Shaping a nanobody against a fungal YCII-related protein

Our target was a YCII-related domain-containing protein from Ophiocordyceps australis: MASSIAKKYDFIVLVPDKPNAQAKRLQVRPLHMQKLTPKVESGTWKLGGAILNELPKDDNPNGFNFAGSALICVAENKDQVIQQLRDDVYATEGVWDVDNAQIYPFICATR

Our starting binder was this nanobody: QVQLQESGGGLVQPGGSLRLSCAASGRTEGIGSMSWFRQAPGKEREFVATAFWPDGPTFYADSVQGRFTVSRDNAKNTVYLQMNSLKPEDTAVYYCAIELASPRFIILAYWGQGTQVTVSS

Computed backbone of the complex, before any changes:
Amino acid sequence: MASSIAKKYDFIVLVPDKPNAQAKRLQVRPLHMQKLTPKVESGTWKLGGAILNELPKDDNPNGFNFAGSALICVAENKDQVIQQLRDDVYATEGVWDVDNAQIYPFICATR
Amino acid sequence: QVQLQESGGGLVQPGGSLRLSCAASGRTEGIGSMSWFRQAPGKEREFVATAFWPDGPTFYADSVQGRFTVSRDNAKNTVYLQMNSLKPEDTAVYYCAIELASPRFIILAYWGQGTQVTVSS
């Protein structure tokens, strides 16, 4: 086969946190953010943010009731998205419940 | 822009103590936390300790609990790491990290250049 640049797709991802993961999430978040930078610069992750169980009570994110993360990941398929999640410090340090992540192909209408 | 300047590293014998400092300068409004991480040669960078700003809790990695103490000086935008009972396995470059929260709930993280701590007999 002549060079086949594998077709990549956007996936919208909702990955829940494991029970009682709040302290660990906050402890390793600076490292997660550091490793996020090259993924954003390469375009592998187009969006990343935290999901909350409820609206914030103030502007201090250290007190937010975190439920997990939302991402837009770029990959060839769902298995590659799962591997991107498993390689993240939130997965290796026991913050993300990757087994229960919701992952859907996604067509972005606006930015 | 935020700049972090670590200091206080050096060479120490096992059982000794060191105190690290990290001062933040530049656009420092909205500090949420300042943290210490470390990286030994050939290993992944790992969490050491966090102090939440301005008067929040502190957290420690299990490997340093009871030996290291993180503290803060809010007026100087500075975090400290008092390291007691140092062991050879504490040898690493120690990095300071800061998290800032913007009014739009965006969390920005910045890192210092690191300071070397060497514990050898």
């Amino acid at each position: 086969m002549a060079s086949s640049i594998a077709k990549k797709y956007d996936f919208i991802v909702l990955v829940p946190d494991k029970p009682n993961a709040q302290a660990k999430r906050l402890q390793v978040r600076p490292l997660h953010m550091q490793k996020l930078t090259p993924k954003v610069e390469s375009g592998t992750w187009k969006l990343g943010g935290a999901i909350l169980n409820e609206l914030p009570k103030d502007d201090n994110p250290n007190g937010f009731n975190f439920a997990g993360s939302a991402l837009i990941c770029v990959a060839e398929n769902k298995d590659q998205v799962i591997q991107q999640l498993r390689d993240d410090v939130y997965a290796t340090e026991g913050v993300w419940d990757v087994d229960n992540a919701q992952i859907y192909p996604f067509i972005c209408a606006t930015r | 822009q935020v700049q972090l300047q670590e200091s206080g590293g050096g060479l120490v014998q096992p059982g000794g103590s060191l105190r690290l400092s990290c001062a933040a300068s530049g656009r420092t409004e909205g500090i949420g936390s300042m943290s210490w991480f470390r990286q030994a040669p050939g290993k992944e960078r790992e969490f050491v300790a966090t102090a939440f700003w301005p008067d929040g809790p502190t957290f420690y990695a299990d490997s340093v609990q009871g030996r290291f103490t993180v503290s803060r000086d809010n007026a100087k935008n500075t975090v400290y790491l008092q390291m007691n009972s140092l062991k050879p396995e504490d040898t690493a470059v120690y990095y300071c990290a800061i998290e800032l929260a913007s009014p739009r709930f965006i969390i920005l993280a910045y890192w210092g250049q690191g300071t070397q701590v060497t514990v050898s007999s």

The site included the target's helical stretch from Leu26 to Lys35 and a patch from Pro56 to Phe66. Numbering is sequential along each chain, with no antibody scheme. Every structure and outcome here was predicted by a model, and none was measured.

We began with binder phenylalanine 59 to asparagine, in CDR2, where the ring rested on target Gln27. The swap was predicted to make a stronger binder, and it became the current lead. Asparagine only grazed Gln27, so the contacts did not explain the gain.

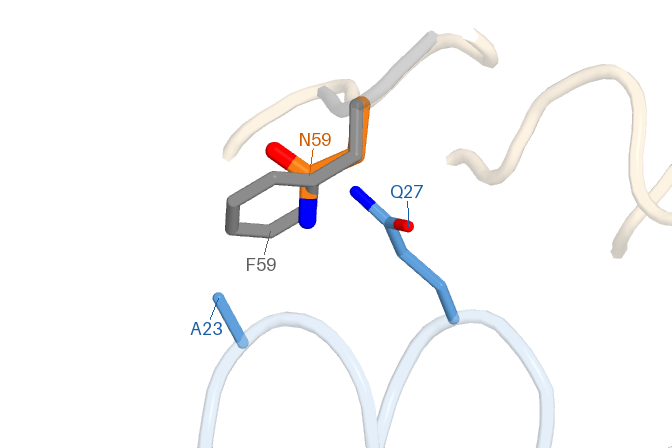
Phenylalanine 59 to asparagine near target Ala23 and Gln27, with the old side chain gray, the new orange and the target blue. The close-ups each come from a single predicted structure, whose polar contacts are dashed; the text follows the consensus of the predictions, so the two can differ.

Next came glycine 32 to serine, in CDR1, whose backbone hydrogen-bonded to target Asn62. This variant was expected to bind more strongly, and we kept it. Serine held the bond and reached target Pro61, perhaps filling a small gap.

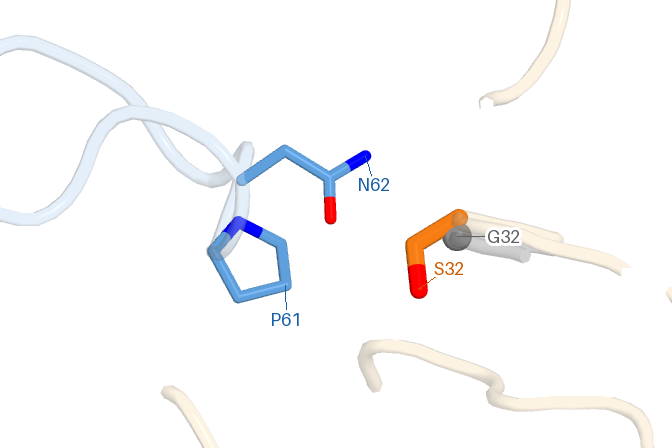
Glycine 32 to serine, near target Pro61 and Asn62.

Glutamate 99 to aspartate shortened a CDR3 residue that lay against target Arg29 and Pro30 and formed a salt bridge with the arginine. Predicted binding worsened sharply. The bridge survived but the packing vanished, suggesting that charge alone was not enough.

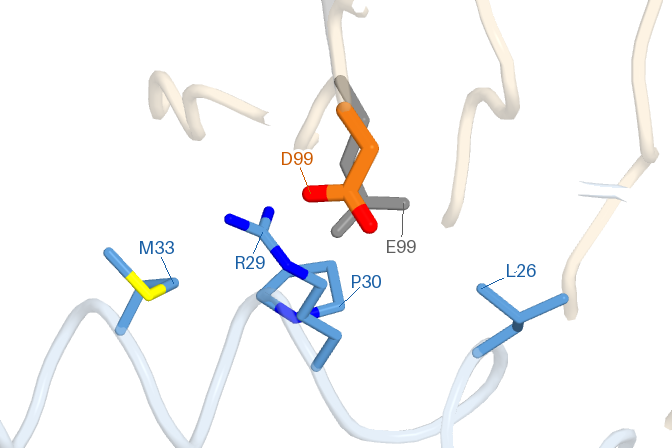
Glutamate 99 to aspartate, near target Arg29 and Pro30.

One candidate combined serine 32 to aspartate, phenylalanine 52 to leucine, phenylalanine 105 to tyrosine and isoleucine 107 to tyrosine. The originals touched target Leu26 and the patch around Pro61. As modelled, it engaged far less tightly than the current lead. Asp32 and Tyr107 gained polar contacts with target Arg29, while Leu52 lost Leu26. Burying polar groups can cost more than it returns, though no change was isolated.

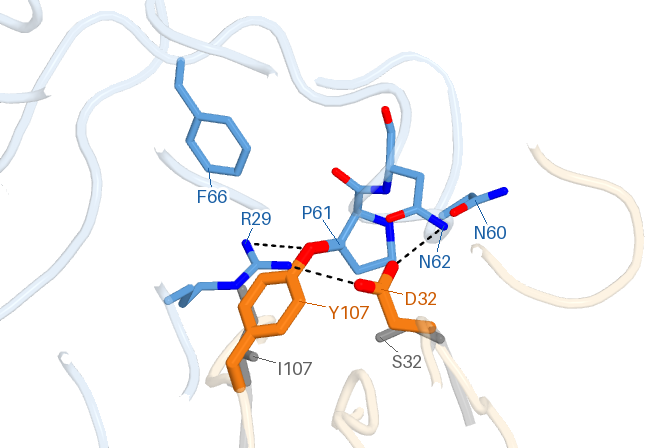
Isoleucine 107 to tyrosine and serine 32 to aspartate, near target Arg29, Pro61 and Asn62.

Another combined proline 57 to lysine with three CDR3 changes: alanine 101 to leucine, phenylalanine 105 to tyrosine and isoleucine 107 to tryptophan. Binder Pro57 had no steady partner, Ala101 and Ile107 touched target Pro61, and Phe105 met target Pro56, Asp59 and Phe64. The swaps left a stronger predicted binder, which became the current lead. Leu101 added target Phe64, Tyr105 lost Pro56 but hydrogen-bonded to Asp59, and Trp107 spread onto target Arg29 and Met33. Lys57 stayed free, while binder Trp53 gained a backbone bond to target Asn62. Broader hydrophobic coverage probably helped, but the credit belonged to the group.

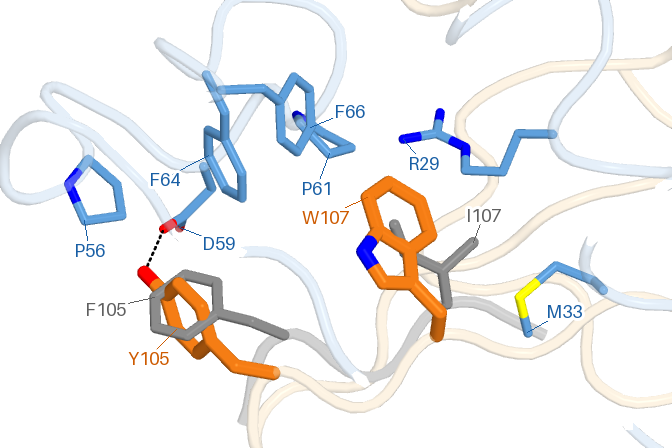
Isoleucine 107 to tryptophan and phenylalanine 105 to tyrosine, near target Arg29, Met33, Asp59 and Phe64.

Then came serine 32 to threonine, phenylalanine 52 to tyrosine, leucine 101 to isoleucine and tyrosine 105 to isoleucine, at positions touching target Leu26, Asp59, Pro61, Asn62 and Phe64. The variant was expected to bind more weakly. Thr32 and Tyr52 kept their partners, but Ile101 lost Phe64 and Ile105 had no steady contact, plausibly causing the decline.

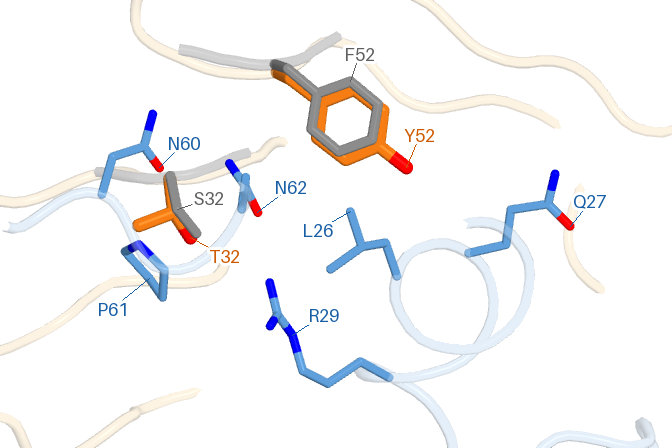
Serine 32 to threonine and phenylalanine 52 to tyrosine, near target Leu26, Pro61 and Asn62.

Serine 32 to isoleucine enlarged the residue meeting target Pro61 and Asn62. Computed binding worsened. Both contacts persisted, leaving no clear cause, though a branched side chain may have fitted poorly.

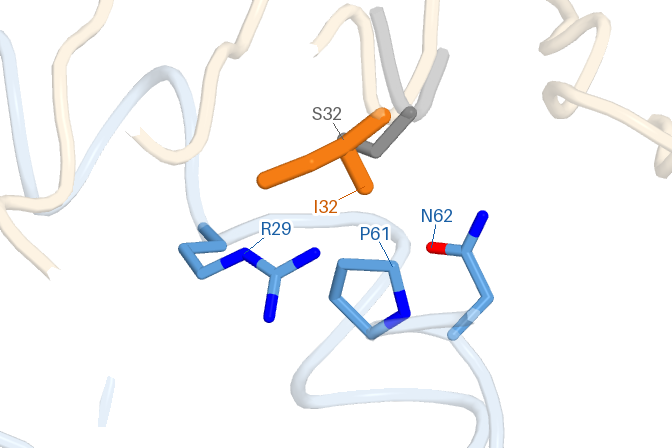
Serine 32 to isoleucine, near target Pro61 and Asn62.

Asparagine 59 to phenylalanine restored the original ring where the amide grazed target Gln27. This binder was modelled to engage less tightly. The ring touched target Ala23 and Gln27, so more contact did not mean a better design.

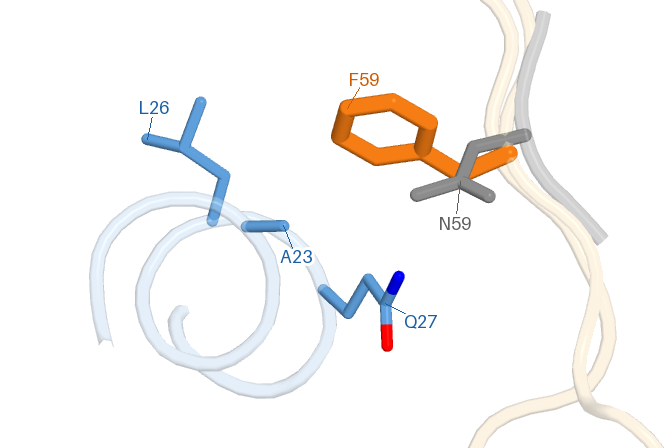
Asparagine 59 to phenylalanine, near target Ala23 and Gln27.

Phenylalanine 52 to asparagine, asparagine 59 to alanine, glutamate 99 to leucine and alanine 109 to glycine came together. The originals lined the target helix from Leu26 to Met33. The swaps left a far weaker predicted binder. Leu99 kept its packing without the salt bridge, Asn52 lost target Leu26, and Gly109 lost Met33. Any of these losses could have contributed.

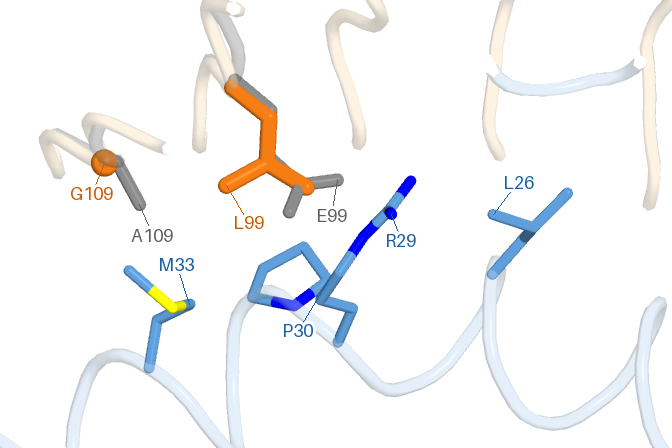
Glutamate 99 to leucine and alanine 109 to glycine, near target Arg29, Pro30 and Met33.

Serine 32 to tryptophan again altered the neighbor of target Pro61 and Asn62. We saw weaker predicted binding than with the current lead. The ring reached target Leu26 and Arg29, but binder residues 32 and 53 lost their backbone bonds to Asn62, perhaps pushed away by the bulk.

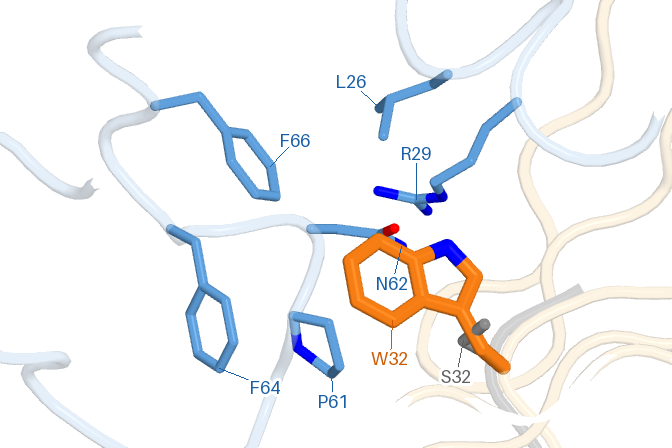
Serine 32 to tryptophan, near target Leu26, Arg29, Pro61 and Asn62.

Phenylalanine 52 to methionine replaced the CDR2 ring lying against target Leu26 and Asn62. Predicted binding held about steady, and the current lead stayed. Methionine kept only Asn62, suggesting that the Leu26 contact was dispensable.

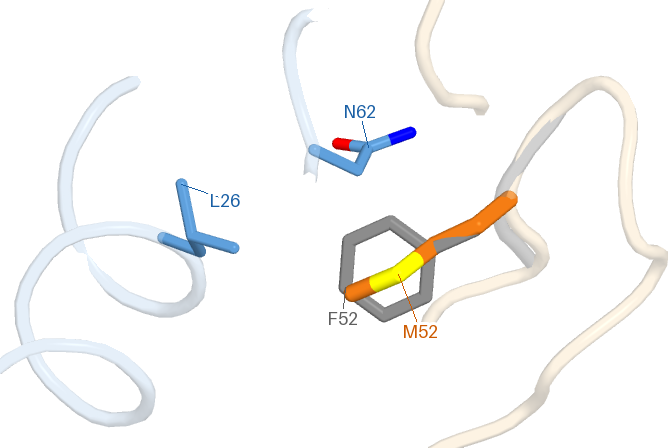
Phenylalanine 52 to methionine, near target Leu26 and Asn62.

The next candidate carried binder glutamate 29 to aspartate, serine 32 to tyrosine, asparagine 59 to phenylalanine and tryptophan 107 to glycine. The glutamate had no steady partner, while the others met the target helix, Pro61 and Asn62. It engaged far less tightly in the model. The binder shifted, rearranging its framework contacts, and Gly107 scarcely reached target Arg29 and Met33. Losing the broad tryptophan ring probably contributed.

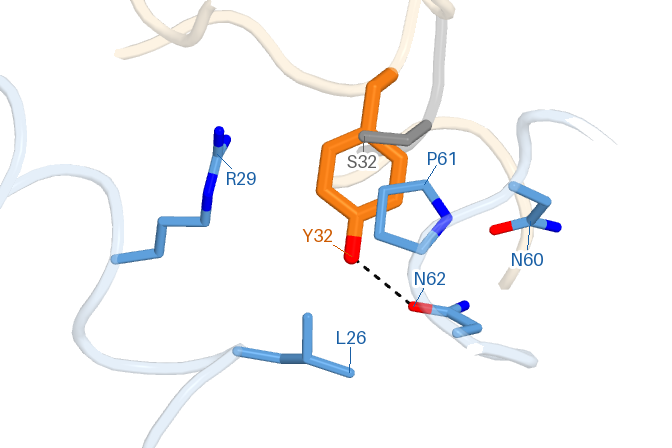
Serine 32 to tyrosine, near target Pro61 and Asn62.

Phenylalanine 52 to tyrosine, tryptophan 53 to tyrosine, glutamate 99 to tryptophan and leucine 101 to threonine replaced residues touching target Leu26, Arg29, Pro30, Pro61, Asn62 and Phe64. The swaps were predicted to make a weaker binder. The pose moved and new hydrogen bonds formed, apparently not enough to offset losing the Arg29 salt bridge and some CDR3 packing.

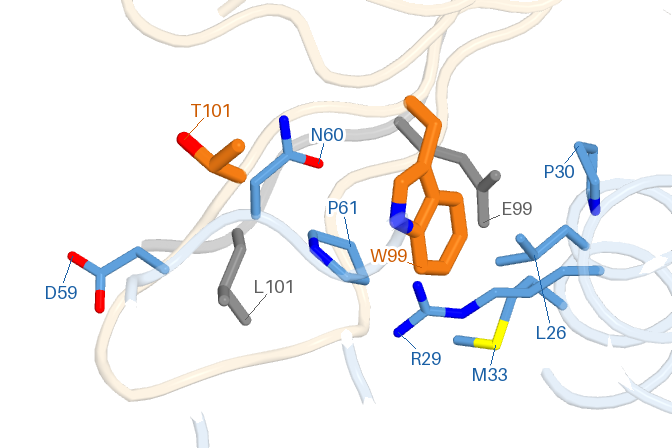
Glutamate 99 to tryptophan and leucine 101 to threonine, near target Arg29, Met33 and Pro61.

Then we had threonine 58 to alanine, glutamate 99 to serine, isoleucine 106 to leucine and leucine 108 to alanine. Only the glutamate had steady partners, target Arg29 and Pro30. This variant was expected to bind far more weakly. Serine merely brushed both and made no salt bridge, the likeliest cause among the four changes.

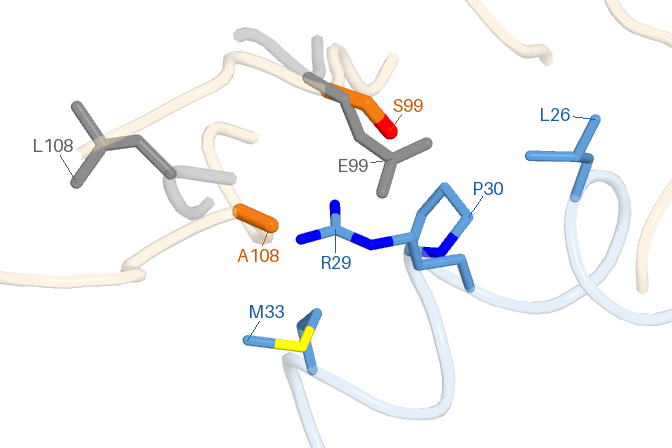
Glutamate 99 to serine and leucine 108 to alanine, near target Arg29, Pro30 and Met33.

Asparagine 59 to tyrosine changed the residue that grazed target Gln27. Computed binding worsened. Tyrosine leaned on target Ala23 and Gln27, as phenylalanine had. Aromatic rings seemed disfavored here, for reasons the contacts did not reveal.

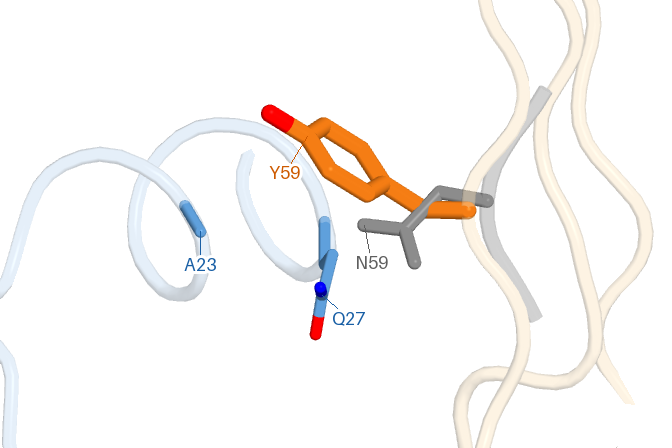
Asparagine 59 to tyrosine, near target Ala23 and Gln27.

Serine 32 to leucine revisited the position meeting target Pro61 and Asn62. This binder was predicted to engage less tightly. Both contacts remained, but binder Leu101 lost target Phe64, hinting that the extra bulk disturbed its surroundings.

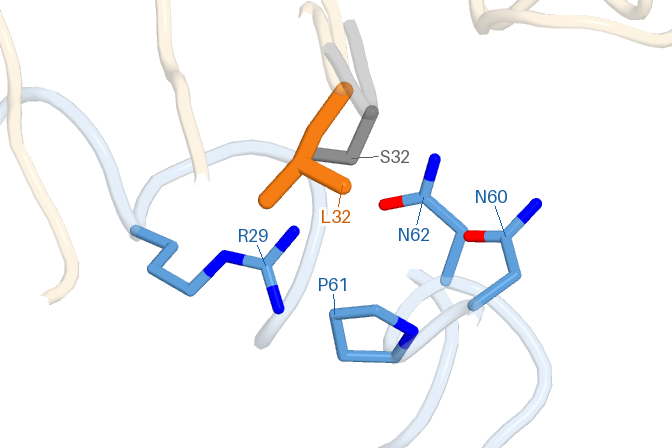
Serine 32 to leucine, near target Pro61 and Asn62.

Phenylalanine 52 to threonine, tryptophan 53 to leucine, alanine 97 to phenylalanine and tryptophan 107 to glutamate arrived together. On the target, the first two met Asn62, the alanine grazed Pro30, and the fourth covered Arg29, Met33 and Pro61. The swaps left a far weaker predicted binder. Phe97 settled on Pro30, but Glu107 found no steady partner, binder Glu99 lost its packing and Leu101 left Pro61. The tryptophan at 107 may have supported that cluster.

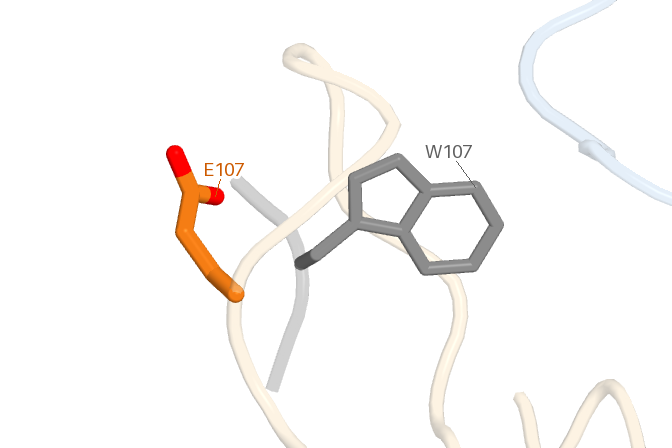
Tryptophan 107 to glutamate, with the old binder laid onto the new pose and no target residue near enough to draw.

The best design therefore carried Ser32, Lys57, Asn59, Leu101, Tyr105 and Trp107. It was predicted to bind far better than the start, with moderate confidence in its interface. Here is its sequence: QVQLQESGGGLVQPGGSLRLSCAASGRTEGISSMSWFRQAPGKEREFVATAFWPDGKTNYADSVQGRFTVSRDNAKNTVYLQMNSLKPEDTAVYYCAIELLSPRYIWLAYWGQGTQVTVSS

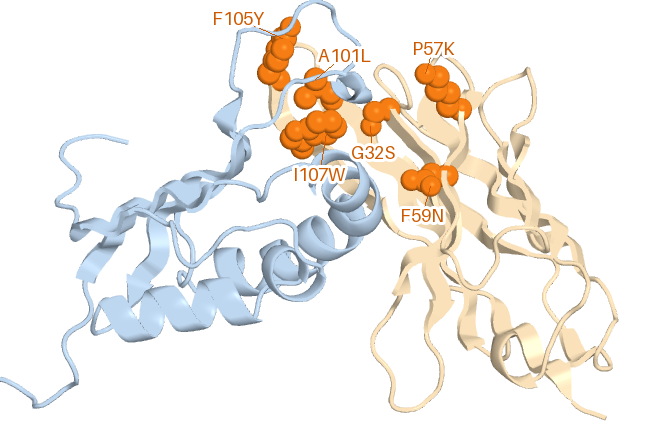
The final complex, with the target pale blue, the binder pale orange and the changed side chains as orange spheres.

So what did this target want? The predictions favored glutamate at binder position 99, long enough both to pair with target Arg29 and to lie against the helix. They favored Leu101, Tyr105 and Trp107 as a group, covering target Met33, Pro61 and Phe64 and hydrogen-bonding to Asp59. The binder's framework residues Phe37, Glu44, Arg45, Phe47 and Trp111 also held the helix, but were never varied.

Elsewhere on the binder, the predictions preferred a small serine at 32, asparagine at 59, and phenylalanine or methionine at 52. They argued against bulk at 32, aromatic rings at 59 and a shorter acid at 99, and, from grouped changes only, against removing the charge at 99 or the rings at 105 and 107.